# Fitting a nanobody to an archaeal plasmid stabilization protein

How can a binder cover a surface where oily side chains lie among charged ones? Hiding nonpolar atoms from water is favorable, but burying a charge or a backbone polar group without a partner is costly. That is the problem posed by this target, an archaeal plasmid stabilization system protein, or possibly one domain of it.

Target sequence: MFSVLIHPDVAKFLDKLSEEDRRRCVEALRRLKEDPFTPHPGADIKKLKGRDKTMYRLRVGDFRFEYFVEGNTVYVVEAFRRGRGYR

Starting nanobody: QVQLQESGGGLVQAGGSLRLSCAASGTTLSRYSSGWYRQAPGKEREFVATIFPGSTTNYADSVKGRFTISRDNAKNTVYLQMNSLKPEDTAVYYCAVVKDNLLGRVYWGQGTQVTVSS

In silico complex, binder last:
């Protein structure tokens, strides 16, 4: 089972969401504790190319979370909504 | 309760160095993500650096190679070593910690002013 640690930016992002959206995102992030590599219903996972470090993206509806895995720990370092404004 | 106290800010010439400190109580910094943010007048607060439990770090592109975040677990204190300072680094610097991980509460310090003269 993996540990999941979030960057302060990710915590800030989650705190701005509606209670319902936050609950959906937190539930999906919590599932990374069991398997950070394999998608499951309602939460797609994509391996990202072209990075110095192997990165993954979790998709939860309109929301995206990018992370990397070292040892037994998942480091969630970025969060954004699909589309513009994520810069 | 979590309390964060920043120190080490001040006035420094461009090209100079400064080290910020953030002493924490009510939490154990080695167990949670913590970091530094900054806010210049008229701008939104922006990310500077994060240190995770263990030794893993992450930096904003604008400070990579110039700033180094570190943590002293015995003193429960996180540091930001700022080298090669530029006028655009002028801001109030805030310490932040994420307690309870996915439950995601961010605690903030009061901030310390850094002013870099050209």
């Amino acid at each position: 089972m993996f540990s999941v640690l979030i960057h302060p930016d990710v915590a800030k992002f989650l705190d701005k969401l509606s209670e319902e959206d936050r609950r959906r995102c937190v539930e999906a992030l919590r599932r990374l504790k069991e398997d950070p590599f394999t998608p499951h219903p309602g939460a797609d996972i994509k391996k990202l190319k072209g990075r110095d470090k192997t990165m993954y993206r979790l998709r939860v509806g309109d929301f995206r979370f990018e992370y990397f895995v070292e040892g037994n720990t998942v480091y969630v370092v970025e969060a954004f909504r699909r589309g513009r404004g994520y810069r | 309760q979590v309390q964060l106290q920043e120190s080490g800010g001040g006035l420094v010439q461009a090209g100079g160095s400064l080290r910020l400190s953030c002493a924490a109580s009510g939490t154990t910094l080695s167990r949670y993500s913590s970091g530094w943010y900054r806010q210049a007048p008229g701008k939104e607060r922006e990310f500077v650096a994060t240190i995770f439990p263990g030794s893993t770090t992450n930096y904003a592109d604008s400070v990579k190679g110039r700033f180094t975040i570190s943590r002293d677990n015995a003193k429960n204190t996180v540091y930001l070593q700022m080298n090669s300072l530029k006028p655009e680094d002028t801001a109030v610097y805030y310490c932040a910690v994420v307690k309870d991980n996915l439950l995601g509460r961010v605690y903030w310090g009061q901030g310390t002013q850094v002013t870099v003269s050209s």

All structures and outcomes here come from prediction rather than measurement, and real binding may differ.

Numbering runs sequentially along each chain instead of following an antibody scheme. Target residues are always identified as such, and all others belong to the binder, whose variable loops are CDR1, CDR2 and CDR3. Each mutant is built from, and compared with, the current lead. At first this is the starting nanobody, which the prediction cannot place reliably on the target.

## 1. Phe52 to Leu and Asn58 to Ile

The predicted effect of these CDR2 substitutions on binding is neutral. One trades an aromatic ring for a branched chain, and the other makes a polar position oily. The binder's placement stays uncertain, so no contacts can be assigned, and neither is kept.

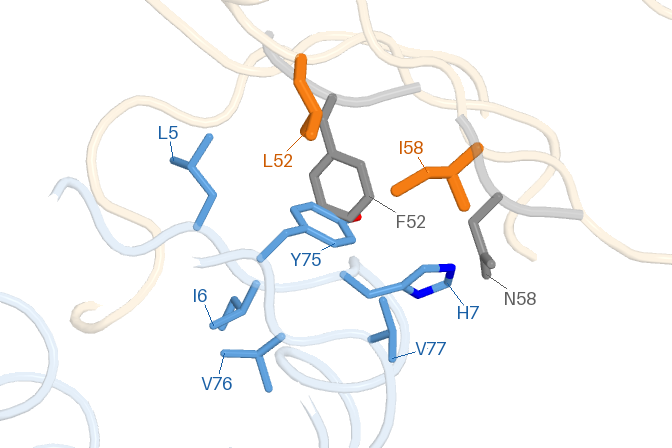
Phe52 to Leu and Asn58 to Ile, with target residues including Leu5, His7 and Tyr75; old side chains are gray, new ones orange and the target's blue. These views use one predicted model apiece and draw its polar contacts as dashes; a bond that most other predictions lack is treated as absent in the text.

## 2. Phe52 to Leu

According to the prediction, this substitution alone makes the binder worse at holding the target. Leucine offers less surface than phenylalanine, but without a reliable complex the cause is unknown.

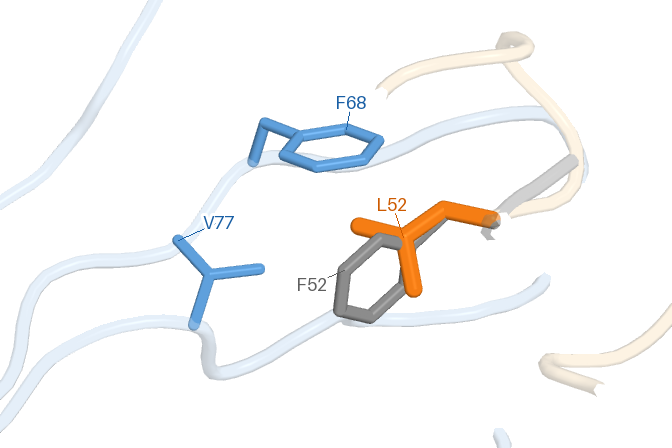
Phe52 to Leu with target Phe68 and Val77, the old binder overlaid on the new pose.

## 3. Val98 to Leu

Once this CDR3 substitution is made, the binder is expected to grip more loosely than the current lead. The side chain grows by one carbon, but what it meets is unresolved. Valine stays.

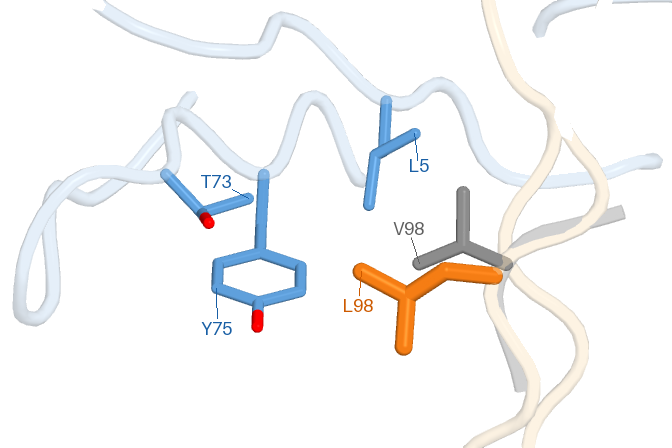
Val98 to Leu with target Leu5, Thr73 and Tyr75, the old binder overlaid on the new pose.

## 4. Phe52 to Leu and Pro53 to Gln

With this CDR2 pair present, the modelled hold loosens. Removing proline generally frees the backbone, but no trustworthy pose shows whether that matters here. Both are dropped.

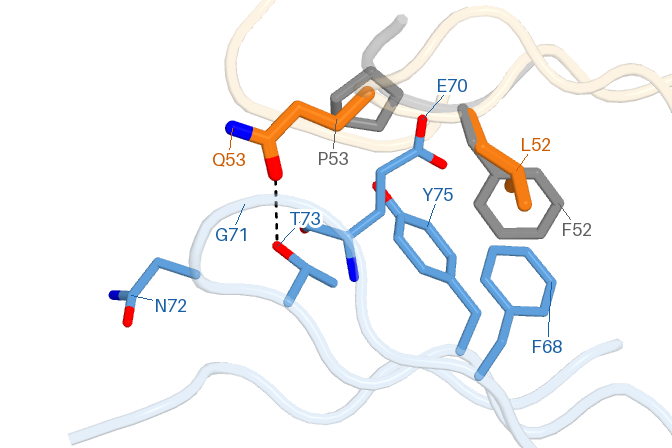
Phe52 to Leu and Pro53 to Gln with target residues including Phe68, Glu70 and Tyr75, the old binder overlaid on the new pose.

## 5. Thr56 to Val, Val98 to Thr and Leu102 to Pro

The computed effect of this trio is a reduction in binding. CDR2 loses a hydroxyl, while CDR3 gains one and gives up a backbone NH to proline. With placement still uncertain, no single cause stands out, and the starting nanobody remains the current lead.

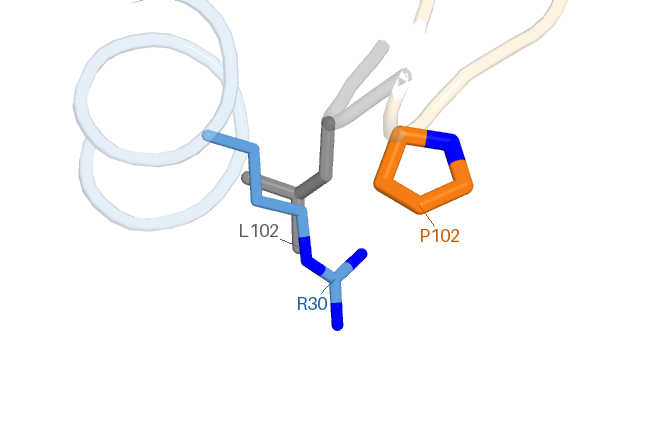
Leu102 to Pro with target Arg30, the old binder overlaid on the new pose.

## 6. Lys99 to Val and Leu103 to Glu

The prediction has this CDR3 pair making the binder better at holding the target. A credible pose emerges, in which Glu103 forms a salt bridge with Arg30 on a target helix, while Val99 has no consistent partner. Removing a positive charge and adding a negative one plausibly suits this basic patch, though the two contributions cannot be separated. The mutant becomes the current lead.

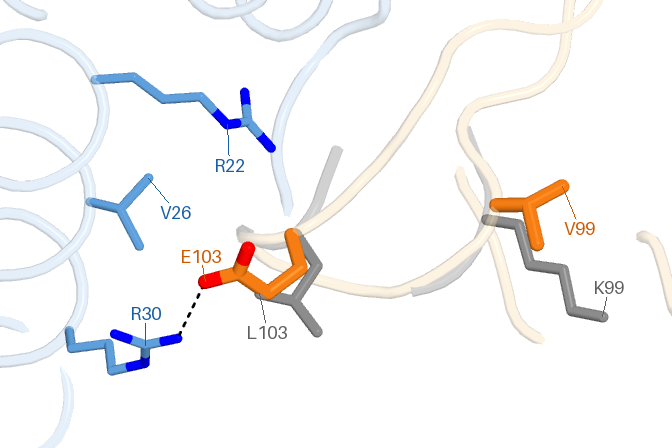
Lys99 to Val and Leu103 to Glu with target Arg22, Val26 and Arg30.

## 7. Phe52 to Leu, Asn58 to Ile and Val98 to Leu

Once these substitutions are made, the binder is predicted to grip more tightly than the current lead. The pose shifts. Phe52 lay against target Leu5, His7, Tyr75 and Val77, whereas Leu52 meets target Phe68, Glu70 and Tyr75. Asn58 only grazed target His7, but Ile58 rests on target Tyr75. Position 98 leaves target Ile6, Pro8 and Ala11 for target Leu5.

Elsewhere, framework Phe47 settles against target Pro8, Leu102 reaches target Val26, and Asp100 forms a salt bridge with target Lys33. Hydrogen bonds from Ser33 to the target's Ile6 backbone and from Tyr37 to target Asp9 are lost.

Branched nonpolar side chains seem to suit the oily face of the target's strands. None of these substitutions helped in the starting nanobody, so their value appears to depend on each other or on the altered CDR3. All three are carried forward.

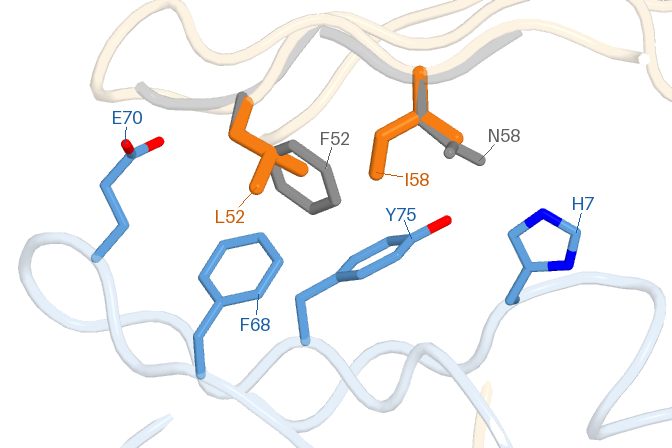
Phe52 to Leu and Asn58 to Ile with target His7, Phe68, Glu70 and Tyr75, the old binder overlaid on the new pose.

## 8. Asn101 to Thr

With threonine at this CDR3 position, the predicted hold stays about the same. Both residues lie against target Leu5 and hydrogen-bond to the backbone of target Ile6, so either small polar side chain seems adequate. The current lead keeps asparagine.

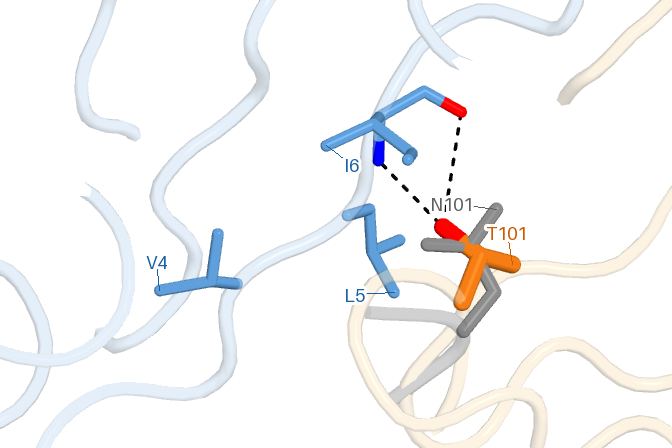
Asn101 to Thr with target Val4, Leu5 and Ile6.

## 9. Ser33 to Asn and Leu52 to Phe

The modelled effect of this pair is a large reduction in binding, and the pose becomes unreliable. Ser33 in CDR1 had just brushed target Leu5, while Leu52 sat against target Phe68, Glu70 and Tyr75. Both replacements are bulkier and may crowd the shifted interface, although phenylalanine was accommodated in the earlier pose. Neither is kept.

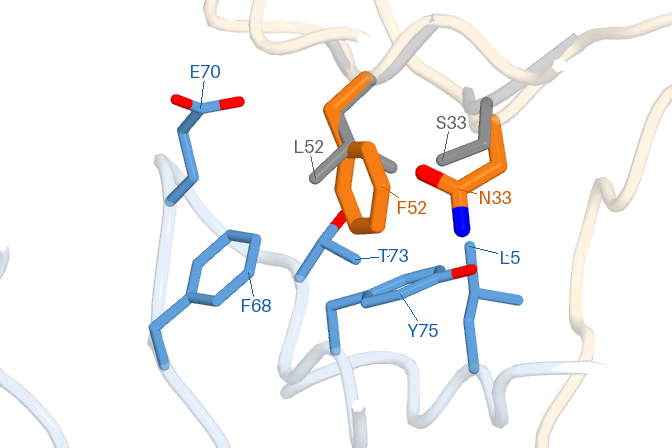
Ser33 to Asn and Leu52 to Phe with target residues including Leu5, Phe68 and Tyr75, the mutant overlaid on the earlier pose.

## 10. Leu52 to Ala and Asp100 to Trp

According to the prediction, this pair makes the binder far worse at holding the target, and no dependable complex remains. Alanine is probably too short to replace leucine against the target's aromatic rings, and tryptophan cannot keep the salt bridge to target Lys33. Either loss could be responsible, and both substitutions are discarded.

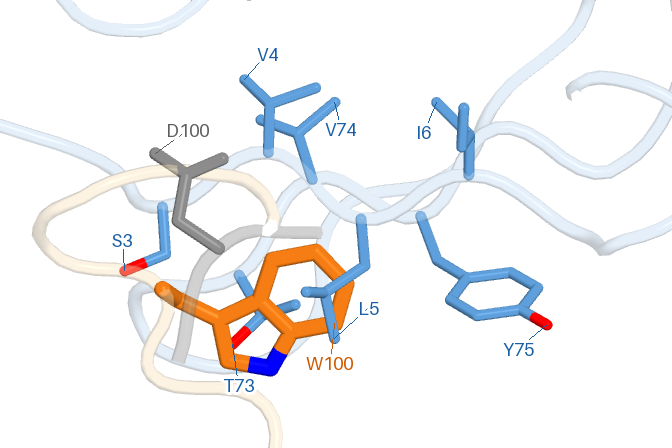
Asp100 to Trp with target residues including Val4, Leu5, Ile6 and Tyr75, the mutant overlaid on the earlier pose.

## 11. Pro53 to Val

Once this CDR2 substitution is made, the binder is expected to grip more tightly than the current lead. Proline and valine both merely skim target Thr73, so contacts do not explain the gain. Releasing proline's backbone constraint may let the loop settle better. Val53 is carried forward.

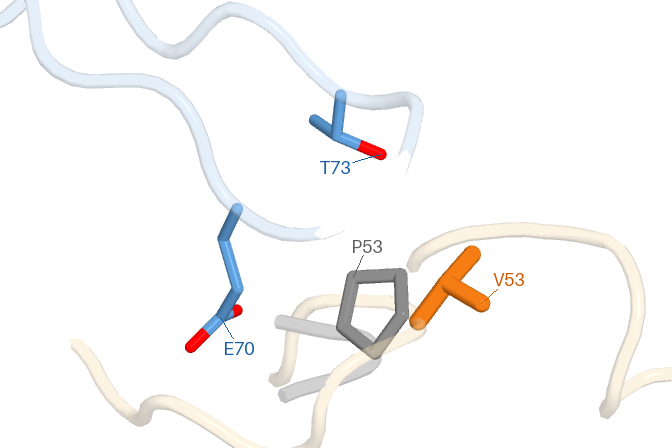
Pro53 to Val with target Glu70 and Thr73.

## 12. Ser34 to Met and Asn101 to Thr

With both present, the computed hold tightens. Position 34 in CDR1 has no lasting target contact before or after. Thr101 retains asparagine's contacts with target Leu5 and Ile6 and adds a backbone-to-backbone hydrogen bond with target Val4, as paired strands do.

Threonine favors extended backbones, but it was neutral alone in mutant 8. The gain may therefore involve an indirect effect of Met34, or the presence of Val53. Both substitutions join the current lead.

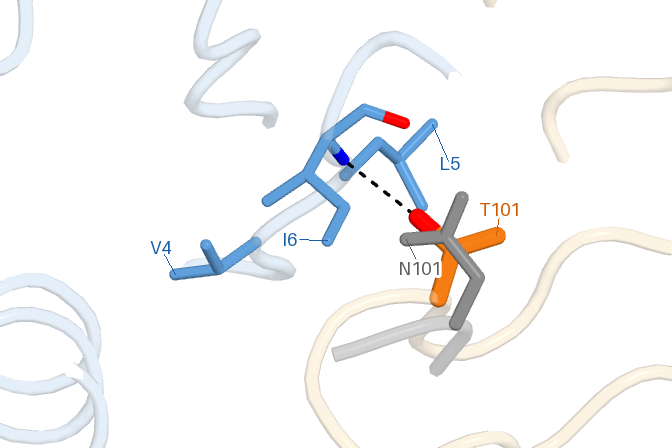
Asn101 to Thr with target Val4, Leu5 and Ile6.

## 13. Leu52 to Lys and Ile58 to Glu

The predicted effect of this pair is a steep reduction in binding, with no credible pose left. Leu52 covered target Phe68 and Tyr75, and Ile58 also leaned on that tyrosine. Charged groups would probably shed water here with little compensation. The nonpolar pair stays.

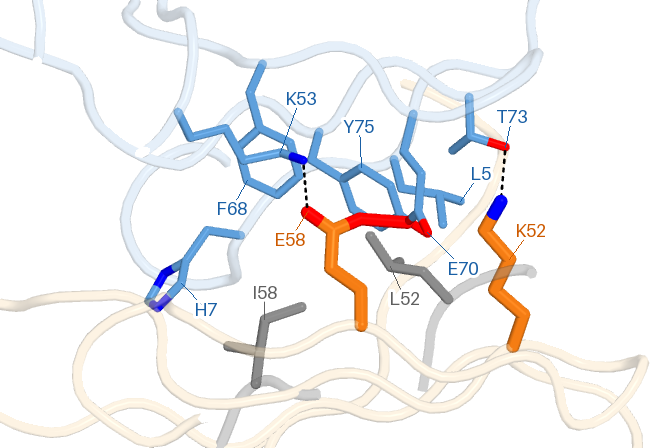
Leu52 to Lys and Ile58 to Glu with target residues including Lys53, Phe68, Glu70 and Tyr75.

## 14. Arg31 to Leu and Ser55 to Gly

In the prediction, these substitutions leave the binder no better or worse at holding the target. Position 31 in CDR1 has no persistent partner either way, and position 55 in CDR2 only grazes target Glu70 before and after. Both appear peripheral, and the current lead is unchanged.

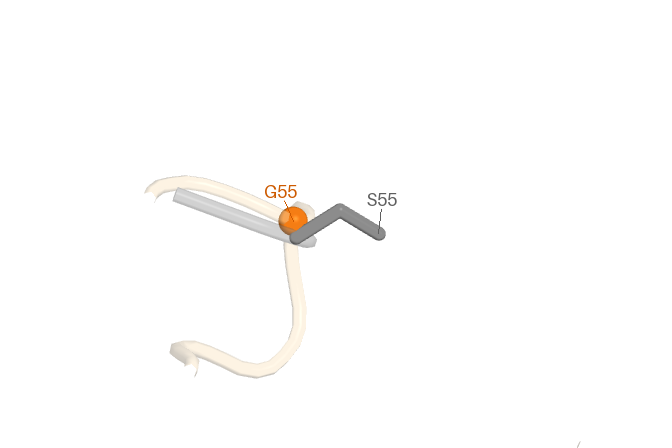
Ser55 to Gly, with no target residue near enough to be drawn.

## 15. Gly54 to Ala, Ser55 to Ala and Leu102 to Arg

Once this trio is introduced, the binder is predicted to grip far more loosely, and its placement becomes uncertain. Gly54 and Ser55 had only slight contact with target Glu70. Leu102, however, nestled among target Val4, Ile6, Leu29 and Arg30, with a backbone hydrogen bond to that valine. Arginine would bring positive charge into an oily niche beside another arginine. That is a plausible cause, but the alanines may contribute. None is kept.

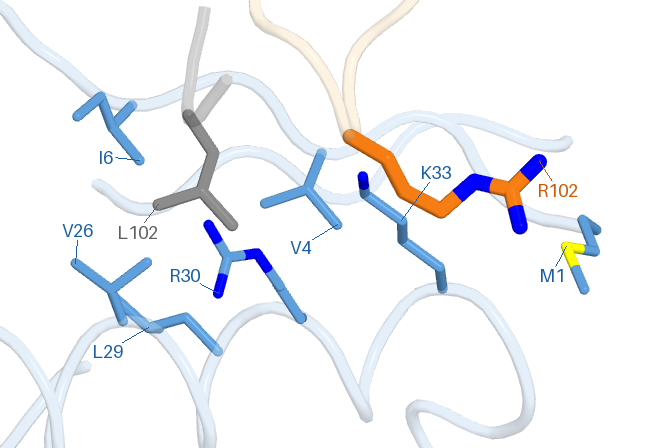
Leu102 to Arg with target residues including Val4, Ile6, Leu29 and Arg30, the mutant overlaid on the earlier pose.

## 16. Gly54 to Ala and Val99 to Trp

With this pair present, the modelled hold loosens drastically, and the pose is again unreliable. Gly54 lightly touched target Glu70, and Val99 lightly touched target Ser3 and Leu5. Tryptophan may be too bulky. Alternatively, CDR2 may need glycine's backbone freedom, since mutant 15 also carries Ala54. Both are dropped.

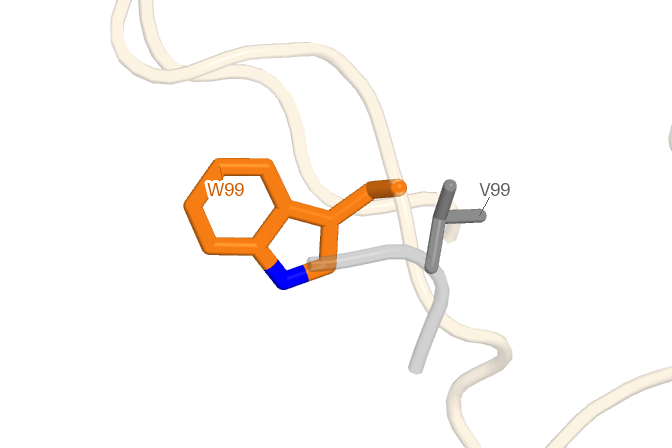
Val99 to Trp, the mutant overlaid on the earlier pose, with no target residue near enough to be drawn.

## What this target wants from a binder

The best design overall is mutant 12, which has a confidently modelled interface and is predicted to bind far better than the starting nanobody. It carries Met34, Leu52, Val53, Ile58, Leu98, Val99, Thr101 and Glu103.

Final nanobody: QVQLQESGGGLVQAGGSLRLSCAASGTTLSRYSMGWYRQAPGKEREFVATILVGSTTIYADSVKGRFTISRDNAKNTVYLQMNSLKPEDTAVYYCAVLVDTLEGRVYWGQGTQVTVSS

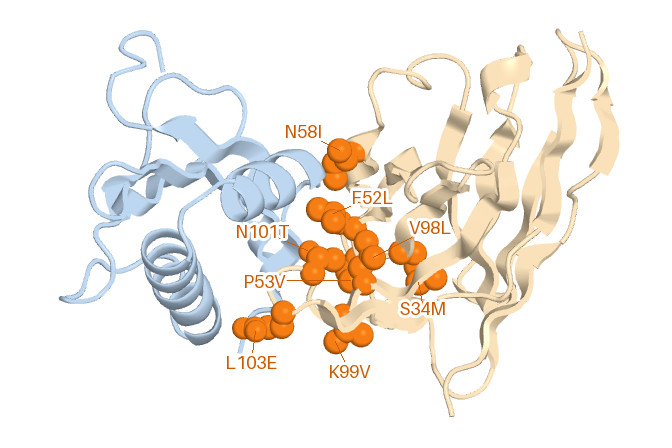
The final complex, with the target pale blue, the binder pale orange and side chains that differ from the start as orange spheres.

The predictions favor medium-sized nonpolar side chains across the target's strands: Leu52 against target Phe68 and Tyr75, Ile58 against target Tyr75, and Leu98 against target Leu5. Around them, Phe47 covers target Pro8, while Thr56 touches target Phe68 and hydrogen-bonds to target Glu70.

In CDR3, they favor backbone pairing with target Val4 through Thr101 and Leu102, with the leucine side chain tucked between strand and helix. Acidic residues suit the helix's positive charges: Asp100 pairs with target Lys33, and Glu103 with target Arg30 and Lys33. Valine is also preferred to proline at position 53, for reasons the contacts leave open.

The predictions argue against charges at positions 52, 58 and 102, shrinking or enlarging Leu52 in this pose, tryptophan at 99 or 100, and replacing Gly54. Each warning comes from mutants with several substitutions, so it is firmer for the combination than for any one residue.